Researcher: The target is a bacterial thioredoxin, an enzyme that reduces disulfide bonds through its Cys-Gly-Pro-Cys motif. Its sequence is: MSHLPHVFDATTETFETEVLQKSLQTPVLVDFWATWCGPCKTLGPMLEKLAGEYHGAFELAKVDVDKEQQIAAAFQIRSVPTVFLVKGGQIV
The binder is an 89-residue miniprotein, and its starting sequence is: QKKIIKILIKIFNSLSKGRSFFEDFLEYEEEELEEFLNELKKKHHHHHHRIFEFFDDDGKEIIFSYDELIKFLNTMLVLFRLMRIILEQ

Here is the predicted structure of the unmutated complex.
Amino acid sequence: MSHLPHVFDATTETFETEVLQKSLQTPVLVDFWATWCGPCKTLGPMLEKLAGEYHGAFELAKVDVDKEQQIAAAFQIRSVPTVFLVKGGQIV
Amino acid sequence: QKKIIKILIKIFNSLSKGRSFFEDFLEYEEEELEEFLNELKKKHHHHHHRIFEFFDDDGKEIIFSYDELIKFLNTMLVLFRLMRIILEQ
């Protein structure tokens, strides 16, 4: 569960506000993951640790591709893990 | 190839230890990783069956499949870009 500092779960309902609009002021790292993805279980905790240690220099948005299929489709996510950096409302 | 292996070991050890990851790397290391990633993708037919083996500072074996290595390198390059953005602010 994403009670960690500077880490949050992005949903279809919140993605615009919490990722795209937030990225106008703070870079947002987006981690597309799934429960069946072995490498995601190694990468996710590492990214979460970095987000906490950098104290808001960036935010980490975690997107479960099984729950958020509209987001995954919009970004044409074909495999996990996939990581994007969003700044200024755009993938950079 | 020996430089790439050393860089990969440095990255893995830094990720396991956290925070200092961004501060330990030089610009040429990022460029070498990007070039290596491009060569892996370009020569897919030569590499997609390979297992890539490394050892960390504790002697622990680290094994990547081709797909895992590609994803790891892509993620590292994204993290390098993030580091440059943070340092510019």
How does this design sit on the target?

Modeller: Mostly through helices. In the model, helix 3 supplies the longest stretch of contact. Its Glu68 rests against target Pro39, Lys71 and Thr75 reach target Val80, Pro81 and Val83, and Leu79, Leu82 and Ile86 cover greasy surface that includes target Leu47, Leu85 and Phe58. Helix 1 adds Leu15 against target Met46, and helix 2 brings Phe22 to target Tyr54. With nothing measured at the bench, these structures are computed, and so is every verdict that follows, each called from a structure prediction model's own score for the interface.

Researcher: Take p.Arg81Leu first, on helix 3. The arginine only grazes target Leu85 and Val92. What does a greasy side chain do there?

Modeller: The substitution is predicted to be tolerated, with no real change, so the baseline stays as it is. Leu81 makes fuller contact with target Leu85 and Val92, as expected between nonpolar side chains, but that brings no predicted gain.

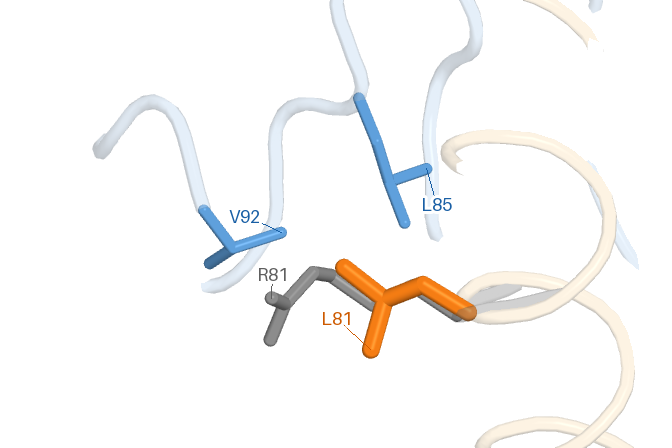
Close-up of p.Arg81Leu, with the old side chain gray, the new one orange, and target Leu85 and Val92 blue. Only one of the repeated predictions is pictured each time, with dashes for its possible hydrogen bonds; the text counts only contacts that most of the models share.

Researcher: Now p.Ile62Val, on strand 2. The isoleucine has no lasting contact with the target. Does trimming it matter?

Modeller: It is predicted to be advantageous, a plain gain, and the design becomes the new baseline. Val62 itself only brushes target Thr42. Elsewhere, Phe64 now meets target Thr42, Phe72 meets target Pro39 and Phe22 meets target Leu50, while Leu82 and Ile85 give up some contacts. The smaller side chain may let its neighbours settle differently, but the contacts don't prove it.

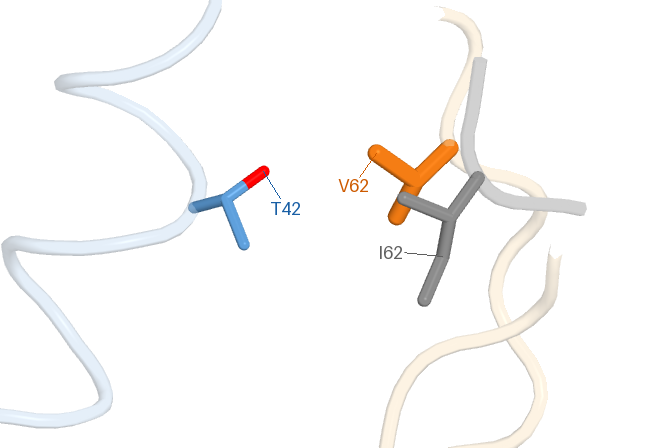
Close-up of p.Ile62Val, with the old binder laid onto the new pose and target Thr42 drawn.

Researcher: With Val62 in the baseline, consider the same kind of trim on helix 1, p.Ile11Val. Ile11 doesn't touch the target either.

Modeller: Here the modelled interaction gets weaker, and the baseline holds. Val11 makes no target contact of its own. The losses are at a distance: Phe64 leaves target Thr42, Phe72 leaves target Pro39, and the side chain of Thr75 drops its hydrogen bond to the backbone of target Pro81. Any cause must be indirect, perhaps the lost bulk inside the binder.

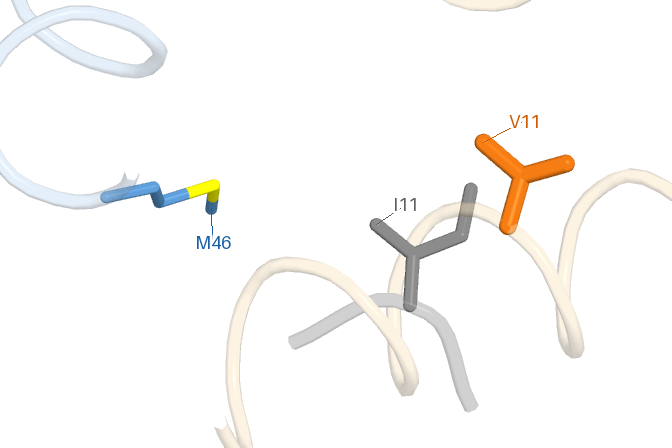
Close-up of p.Ile11Val, with target Met46 drawn.

Researcher: What about a much larger side chain near the end of helix 3, p.Ile85Trp? In the baseline, Ile85 lies against target Leu85 and Val92.

Modeller: Predicted affinity is lower, and the substitution isn't kept. Trp85 swaps those two partners for target Pro27 and Lys87, while Phe64 and Phe72 lose their hold on target Thr42. The indole is probably too bulky for the space the isoleucine fills.

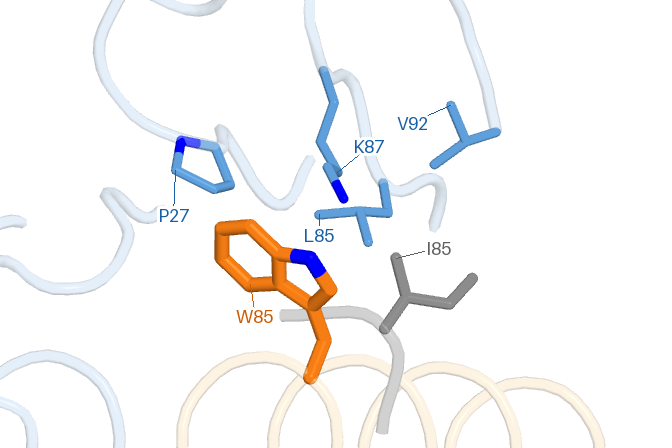
Close-up of p.Ile85Trp, with target Pro27, Leu85, Lys87 and Val92 drawn.

Researcher: On helix 1, Leu15 touches target Met46 only lightly. What does the shorter, branched p.Leu15Val do?

Modeller: The predicted effect is negative, so the baseline is unchanged. Val15 does meet target Met46 more firmly, but the whole binder settles differently: Arg19 leaves target Tyr54, and Phe64 leaves target Pro39 and Thr42. Valine's smaller size may leave this spot underfilled.

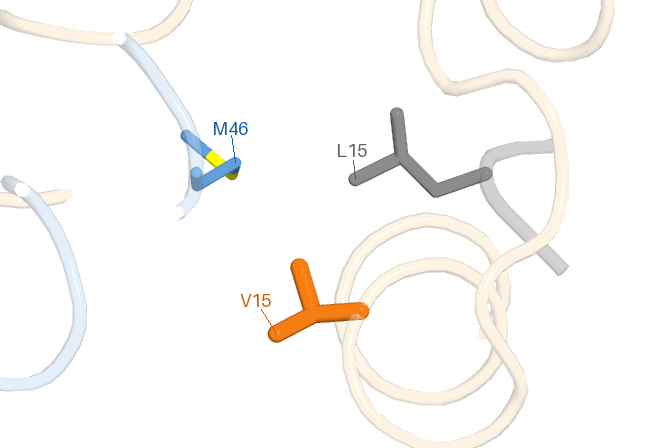
Close-up of p.Leu15Val, with the old binder laid onto the new pose and target Met46 drawn.

Researcher: And if the same leucine is made far larger, with p.Leu15Trp?

Modeller: That comes out level with the baseline, which stays in place. Trp15 lies against target Met46 and its side chain hydrogen-bonds to that residue's backbone, while Gln89 gains a hydrogen bond to target Lys87. The added contacts bring no predicted benefit, and they don't show why.

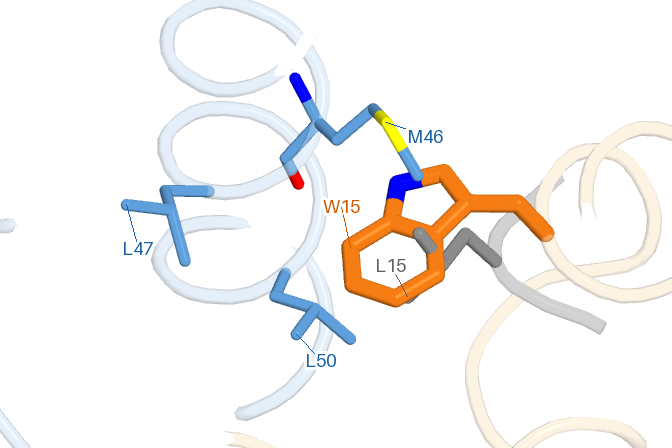
Close-up of p.Leu15Trp, with target Met46, Leu47 and Leu50 drawn.

Researcher: At the far end of helix 3, Leu87 rests on target Tyr54. Does its isomer serve as well, in p.Leu87Ile?

Modeller: The substitution is predicted to be damaging, and it is dropped. Ile87 no longer reaches target Tyr54, and Thr75 loses its hydrogen bond to the backbone of target Pro81. Leu82 and Ile85 pick up other contacts without making up the difference. The two side chains are equally greasy, so shape is the likelier reason.

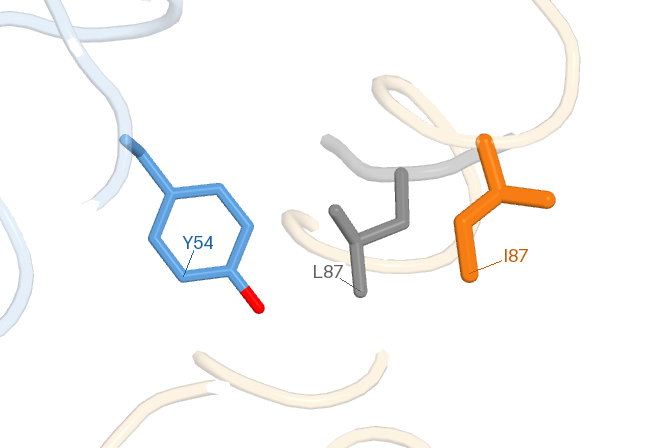
Close-up of p.Leu87Ile, with target Tyr54 drawn.

Researcher: Phe72, on helix 3, sits against target Pro39, Thr42 and Leu43. What follows from a small polar replacement, p.Phe72Thr?

Modeller: A weaker modelled interaction, so the baseline keeps its phenylalanine. Thr72 touches nothing on the target, and the binder shifts. Phe64 and Glu68 both come away from target Pro39. Threonine is too small and too polar to replace the aromatic ring's greasy surface, which probably accounts for much of the loss.

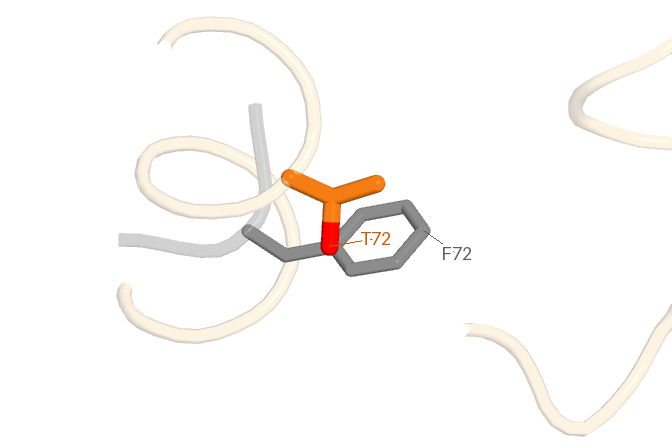
Close-up of p.Phe72Thr, with the old binder laid onto the new pose and no target residue close enough to be drawn.

Researcher: Phe64, on strand 2, covers target Pro39 and Thr42. Could a long charged side chain stand in, as in p.Phe64Lys?

Modeller: Predicted affinity is lower, and Phe64 stays in the baseline. Lys64 makes no lasting contact, the binder settles differently, and Phe72 lets go of target Pro39, Thr42 and Leu43. A charged amine is a poor substitute for an aromatic ring against proline, which likely explains part of this.

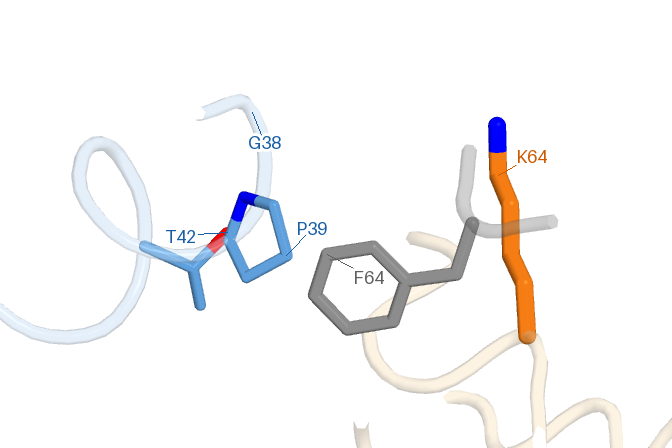
Close-up of p.Phe64Lys, with target Gly38, Pro39 and Thr42 drawn.

Researcher: Back to position 15, where the baseline still has the leucine that touches target Met46 lightly. What does p.Leu15Ile do?

Modeller: The modelled interaction gets much stronger, and this design is the new baseline. Ile15 now rests against target Met46, Lys49 and Leu50. Glu23 also reaches target Tyr54, and Gln89 hydrogen-bonds to target Lys87. Isoleucine is branched like valine but larger, a combination that may suit this patch.

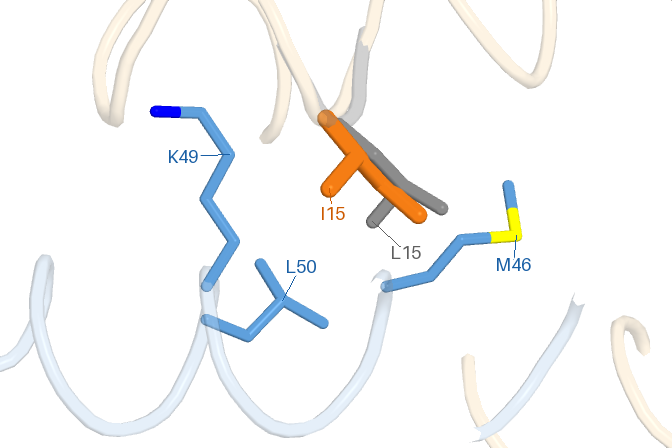
Close-up of p.Leu15Ile, with target Met46, Lys49 and Leu50 drawn.

Researcher: So the baseline now carries Val62 and Ile15. On helix 3, Glu68 lies against target Pro39. What if only its charge is removed, with p.Glu68Gln?

Modeller: That is predicted to be strongly damaging, and the glutamate stays. Gln68 still touches target Pro39, yet Phe22 and Glu23 leave target Tyr54, and Lys71 leaves target Val80. Since size barely changes, the lost negative charge is the natural suspect, though no contact shows what that charge does.

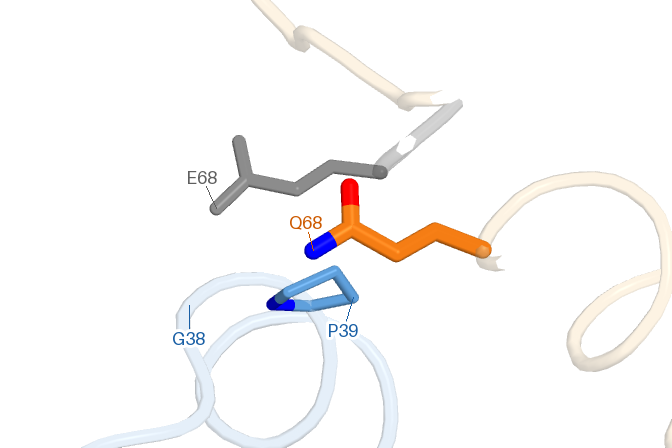
Close-up of p.Glu68Gln, with target Gly38 and Pro39 drawn.

Researcher: Would a greasy residue do better against that proline, with p.Glu68Leu?

Modeller: No, predicted affinity is again far lower, and the baseline stands. Leu68 keeps the contact with target Pro39, but the binder moves: Phe12 leaves target Met46, Ile15 leaves target Leu50 and Arg19 leaves target Tyr54. Like glutamine, leucine lacks the negative charge, which fits the same suspicion.

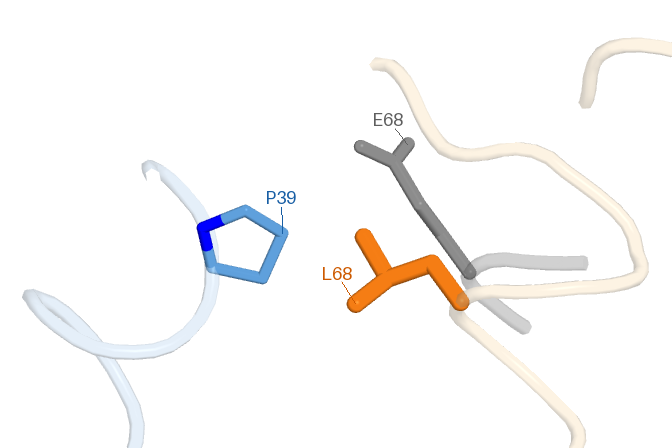
Close-up of p.Glu68Leu, with the old binder laid onto the new pose and target Pro39 drawn.

Researcher: At position 64, p.Phe64Met keeps a greasy side chain where the phenylalanine meets target Pro39 and Thr42. Is that enough?

Modeller: The predicted effect is strongly negative, and the substitution is rejected. Met64 holds neither partner. Ser16 and Arg19 gain hydrogen bonds to target Lys49 and Glu53, but Phe12 loses target Met46 and Ile15 loses target Leu50. Being greasy doesn't suffice here, so the aromatic ring itself probably matters.

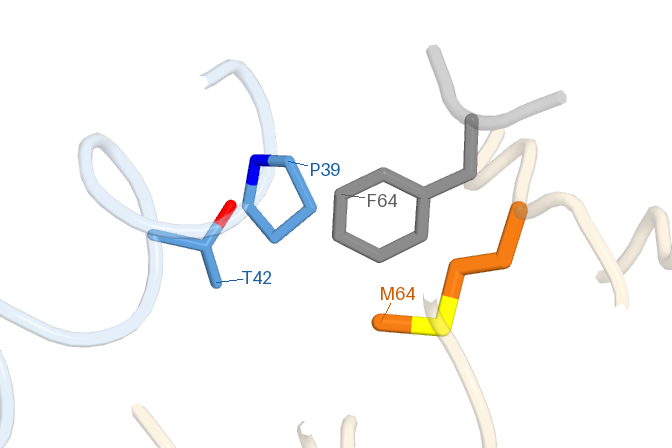
Close-up of p.Phe64Met, with target Pro39 and Thr42 drawn.

Researcher: Helix 3 also has Met76, against target Met46. How does p.Met76Leu fare?

Modeller: The modelled interaction becomes much weaker, so Met76 stays. Leu76 has no lasting contact with the target, and Phe22 leaves target Tyr54, despite new hydrogen bonds from Ser16 and Arg19. Leucine is shorter than methionine and may simply not reach.

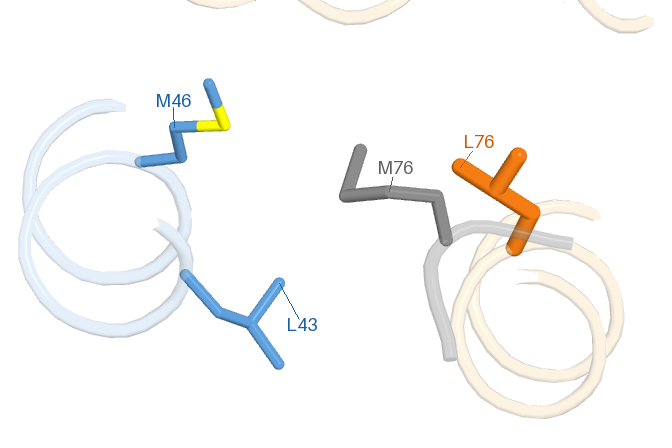
Close-up of p.Met76Leu, with target Leu43 and Met46 drawn.

Researcher: Asp56, on strand 1, is clear of the target. Does reversing its charge matter, in p.Asp56Lys?

Modeller: A great deal, by prediction: the substitution is strongly damaging and goes no further. Lys56 touches no target residue either, but the binder shifts, and Phe12, Ile15 and Phe22 lose contacts with target Met46, Leu50 and Tyr54 respectively. The charge reversal may disturb the binder itself, though the contacts can't confirm that.

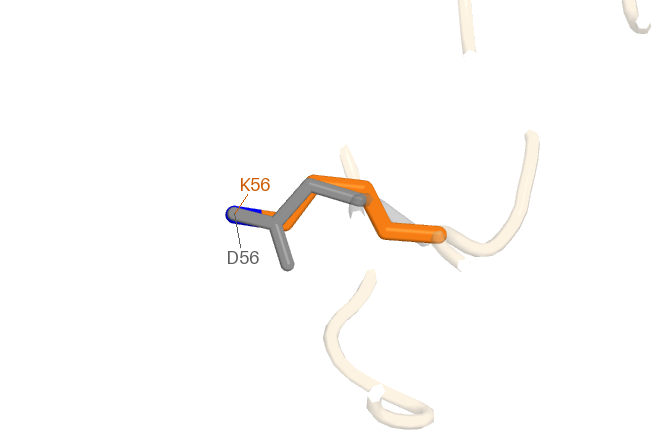
Close-up of p.Asp56Lys, with the old binder laid onto the new pose and no target residue close enough to be drawn.

Researcher: On helix 1, Phe12 meets target Thr42 and Met46. What does one added hydroxyl do, in p.Phe12Tyr?

Modeller: Predicted affinity drops sharply, and the baseline keeps Phe12. Tyr12 still meets both residues, but Ile15 loses target Leu50, Lys71 loses target Pro81 and Phe72 loses target Pro39. A polar hydroxyl may be unwelcome in such greasy surroundings.

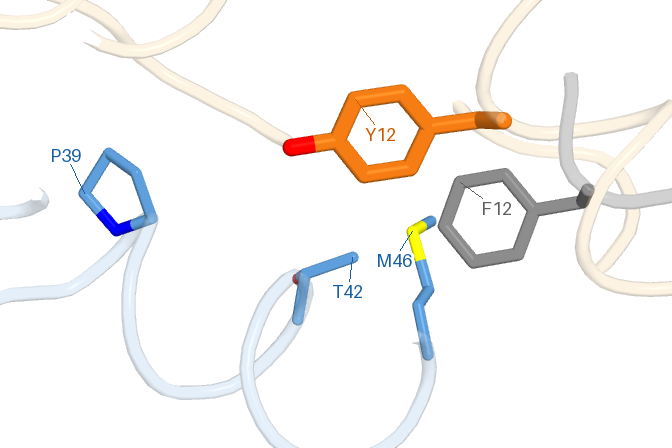
Close-up of p.Phe12Tyr, with target Pro39, Thr42 and Met46 drawn.

Researcher: And p.Phe12Ile, which stays greasy but gives up the ring?

Modeller: It is also predicted to be damaging, though less severely, and isn't adopted. Ile12 keeps target Thr42 but loses target Met46. Phe22 and Glu23 leave target Tyr54, and Gln89 loses its hydrogen bond to target Lys87. The smaller side chain probably covers less of the surface.

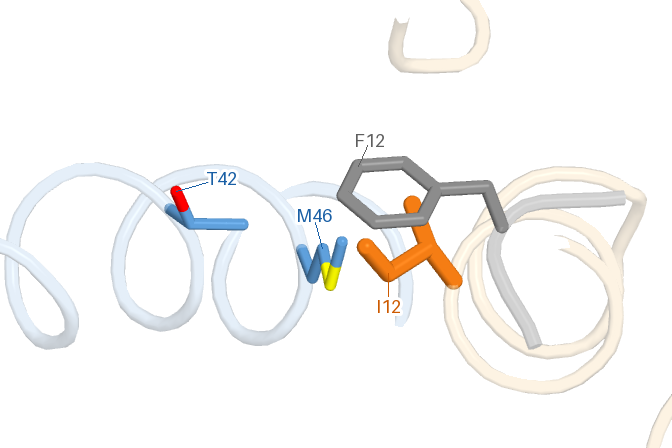
Close-up of p.Phe12Ile, with target Thr42 and Met46 drawn.

Researcher: Ser20, on helix 2, has no target contact. Can it become a lysine, p.Ser20Lys?

Modeller: Not by this prediction, which has the interaction much weaker; the baseline is unchanged. Lys20 makes no target contact, while Phe22 leaves target Tyr54 and Lys71 leaves target Val80 and Pro81. The added bulk and positive charge may act indirectly, but the contacts don't settle it.

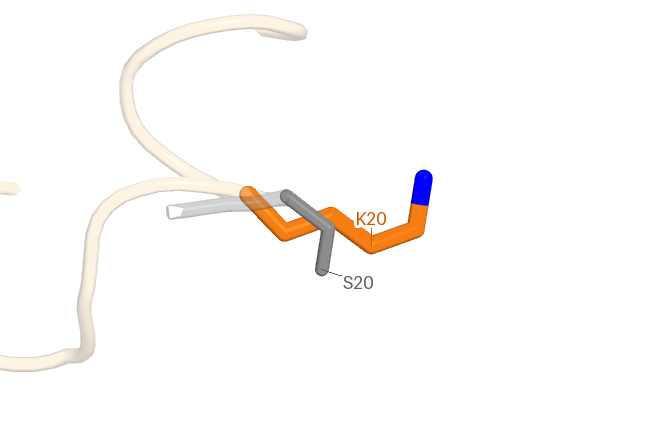
Close-up of p.Ser20Lys, with no target residue close enough to be drawn.

Researcher: At position 15 again, Ile15 now touches target Met46, Lys49 and Leu50. Does a flexible, unbranched side chain hold them, in p.Ile15Met?

Modeller: It doesn't, and the predicted effect is strongly negative, so Ile15 remains. Met15 keeps only target Met46. The binder settles differently, and Arg19 and Phe22 come away from target Tyr54. Methionine's unbranched shape seems to suit this patch less well.

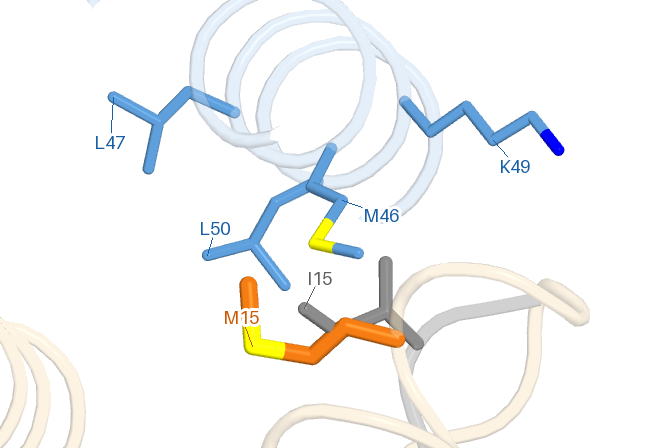
Close-up of p.Ile15Met, with target Met46, Leu47, Lys49 and Leu50 drawn.

Researcher: Which design stands at the end?

Modeller: The one with p.Ile62Val and p.Leu15Ile, predicted to bind far better than the starting design. Its sequence is: QKKIIKILIKIFNSISKGRSFFEDFLEYEEEELEEFLNELKKKHHHHHHRIFEFFDDDGKEVIFSYDELIKFLNTMLVLFRLMRIILEQ

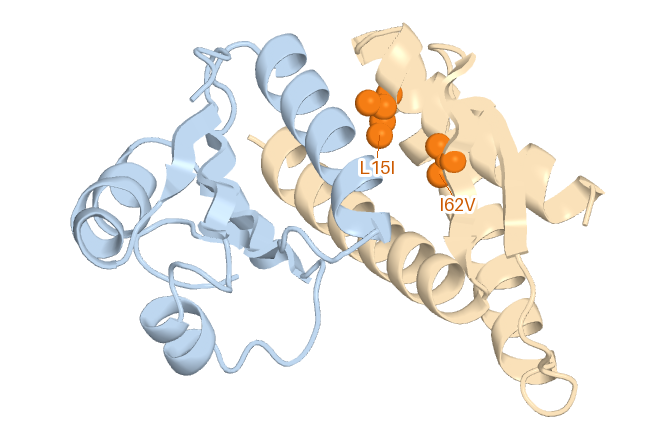
The whole final complex, with the target pale blue, the binder pale orange, and the side chains that differ from the start shown as orange spheres.

Researcher: What does this target want from a binder, then?

Modeller: The predictions favor a greasy, well-shaped surface around target Pro39, Thr42, Met46 and Leu50. Phenylalanine is preferred at binder positions 12, 64 and 72. At 12, both an added hydroxyl and a smaller side chain hurt; at 64, neither lysine nor methionine replaces the ring; at 72, only threonine is tried, so other greasy residues remain open.

Position 15 favors isoleucine over leucine, valine, tryptophan and methionine, so shape counts there as well as size. Methionine is favored at 76 and leucine at 87, each against a single alternative.

Researcher: And charge?

Modeller: Glutamate is favored at 68, beside target Pro39, since both uncharged replacements are strongly damaging, though its exact role is unclear. The predictions also advise against lysine at 20 and 56, even though neither position touches the target.

Researcher: Where is there freedom, and where is there doubt?

Modeller: Position 81 accepts arginine or leucine about equally. Valine helps at 62 but hurts at 11, so trimming a residue away from the interface has no general rule. At 85, isoleucine is favored over bulky tryptophan. Substitutions judged before Ile15 arrives aren't retested with it, and whether any of these designs really binds is unknown.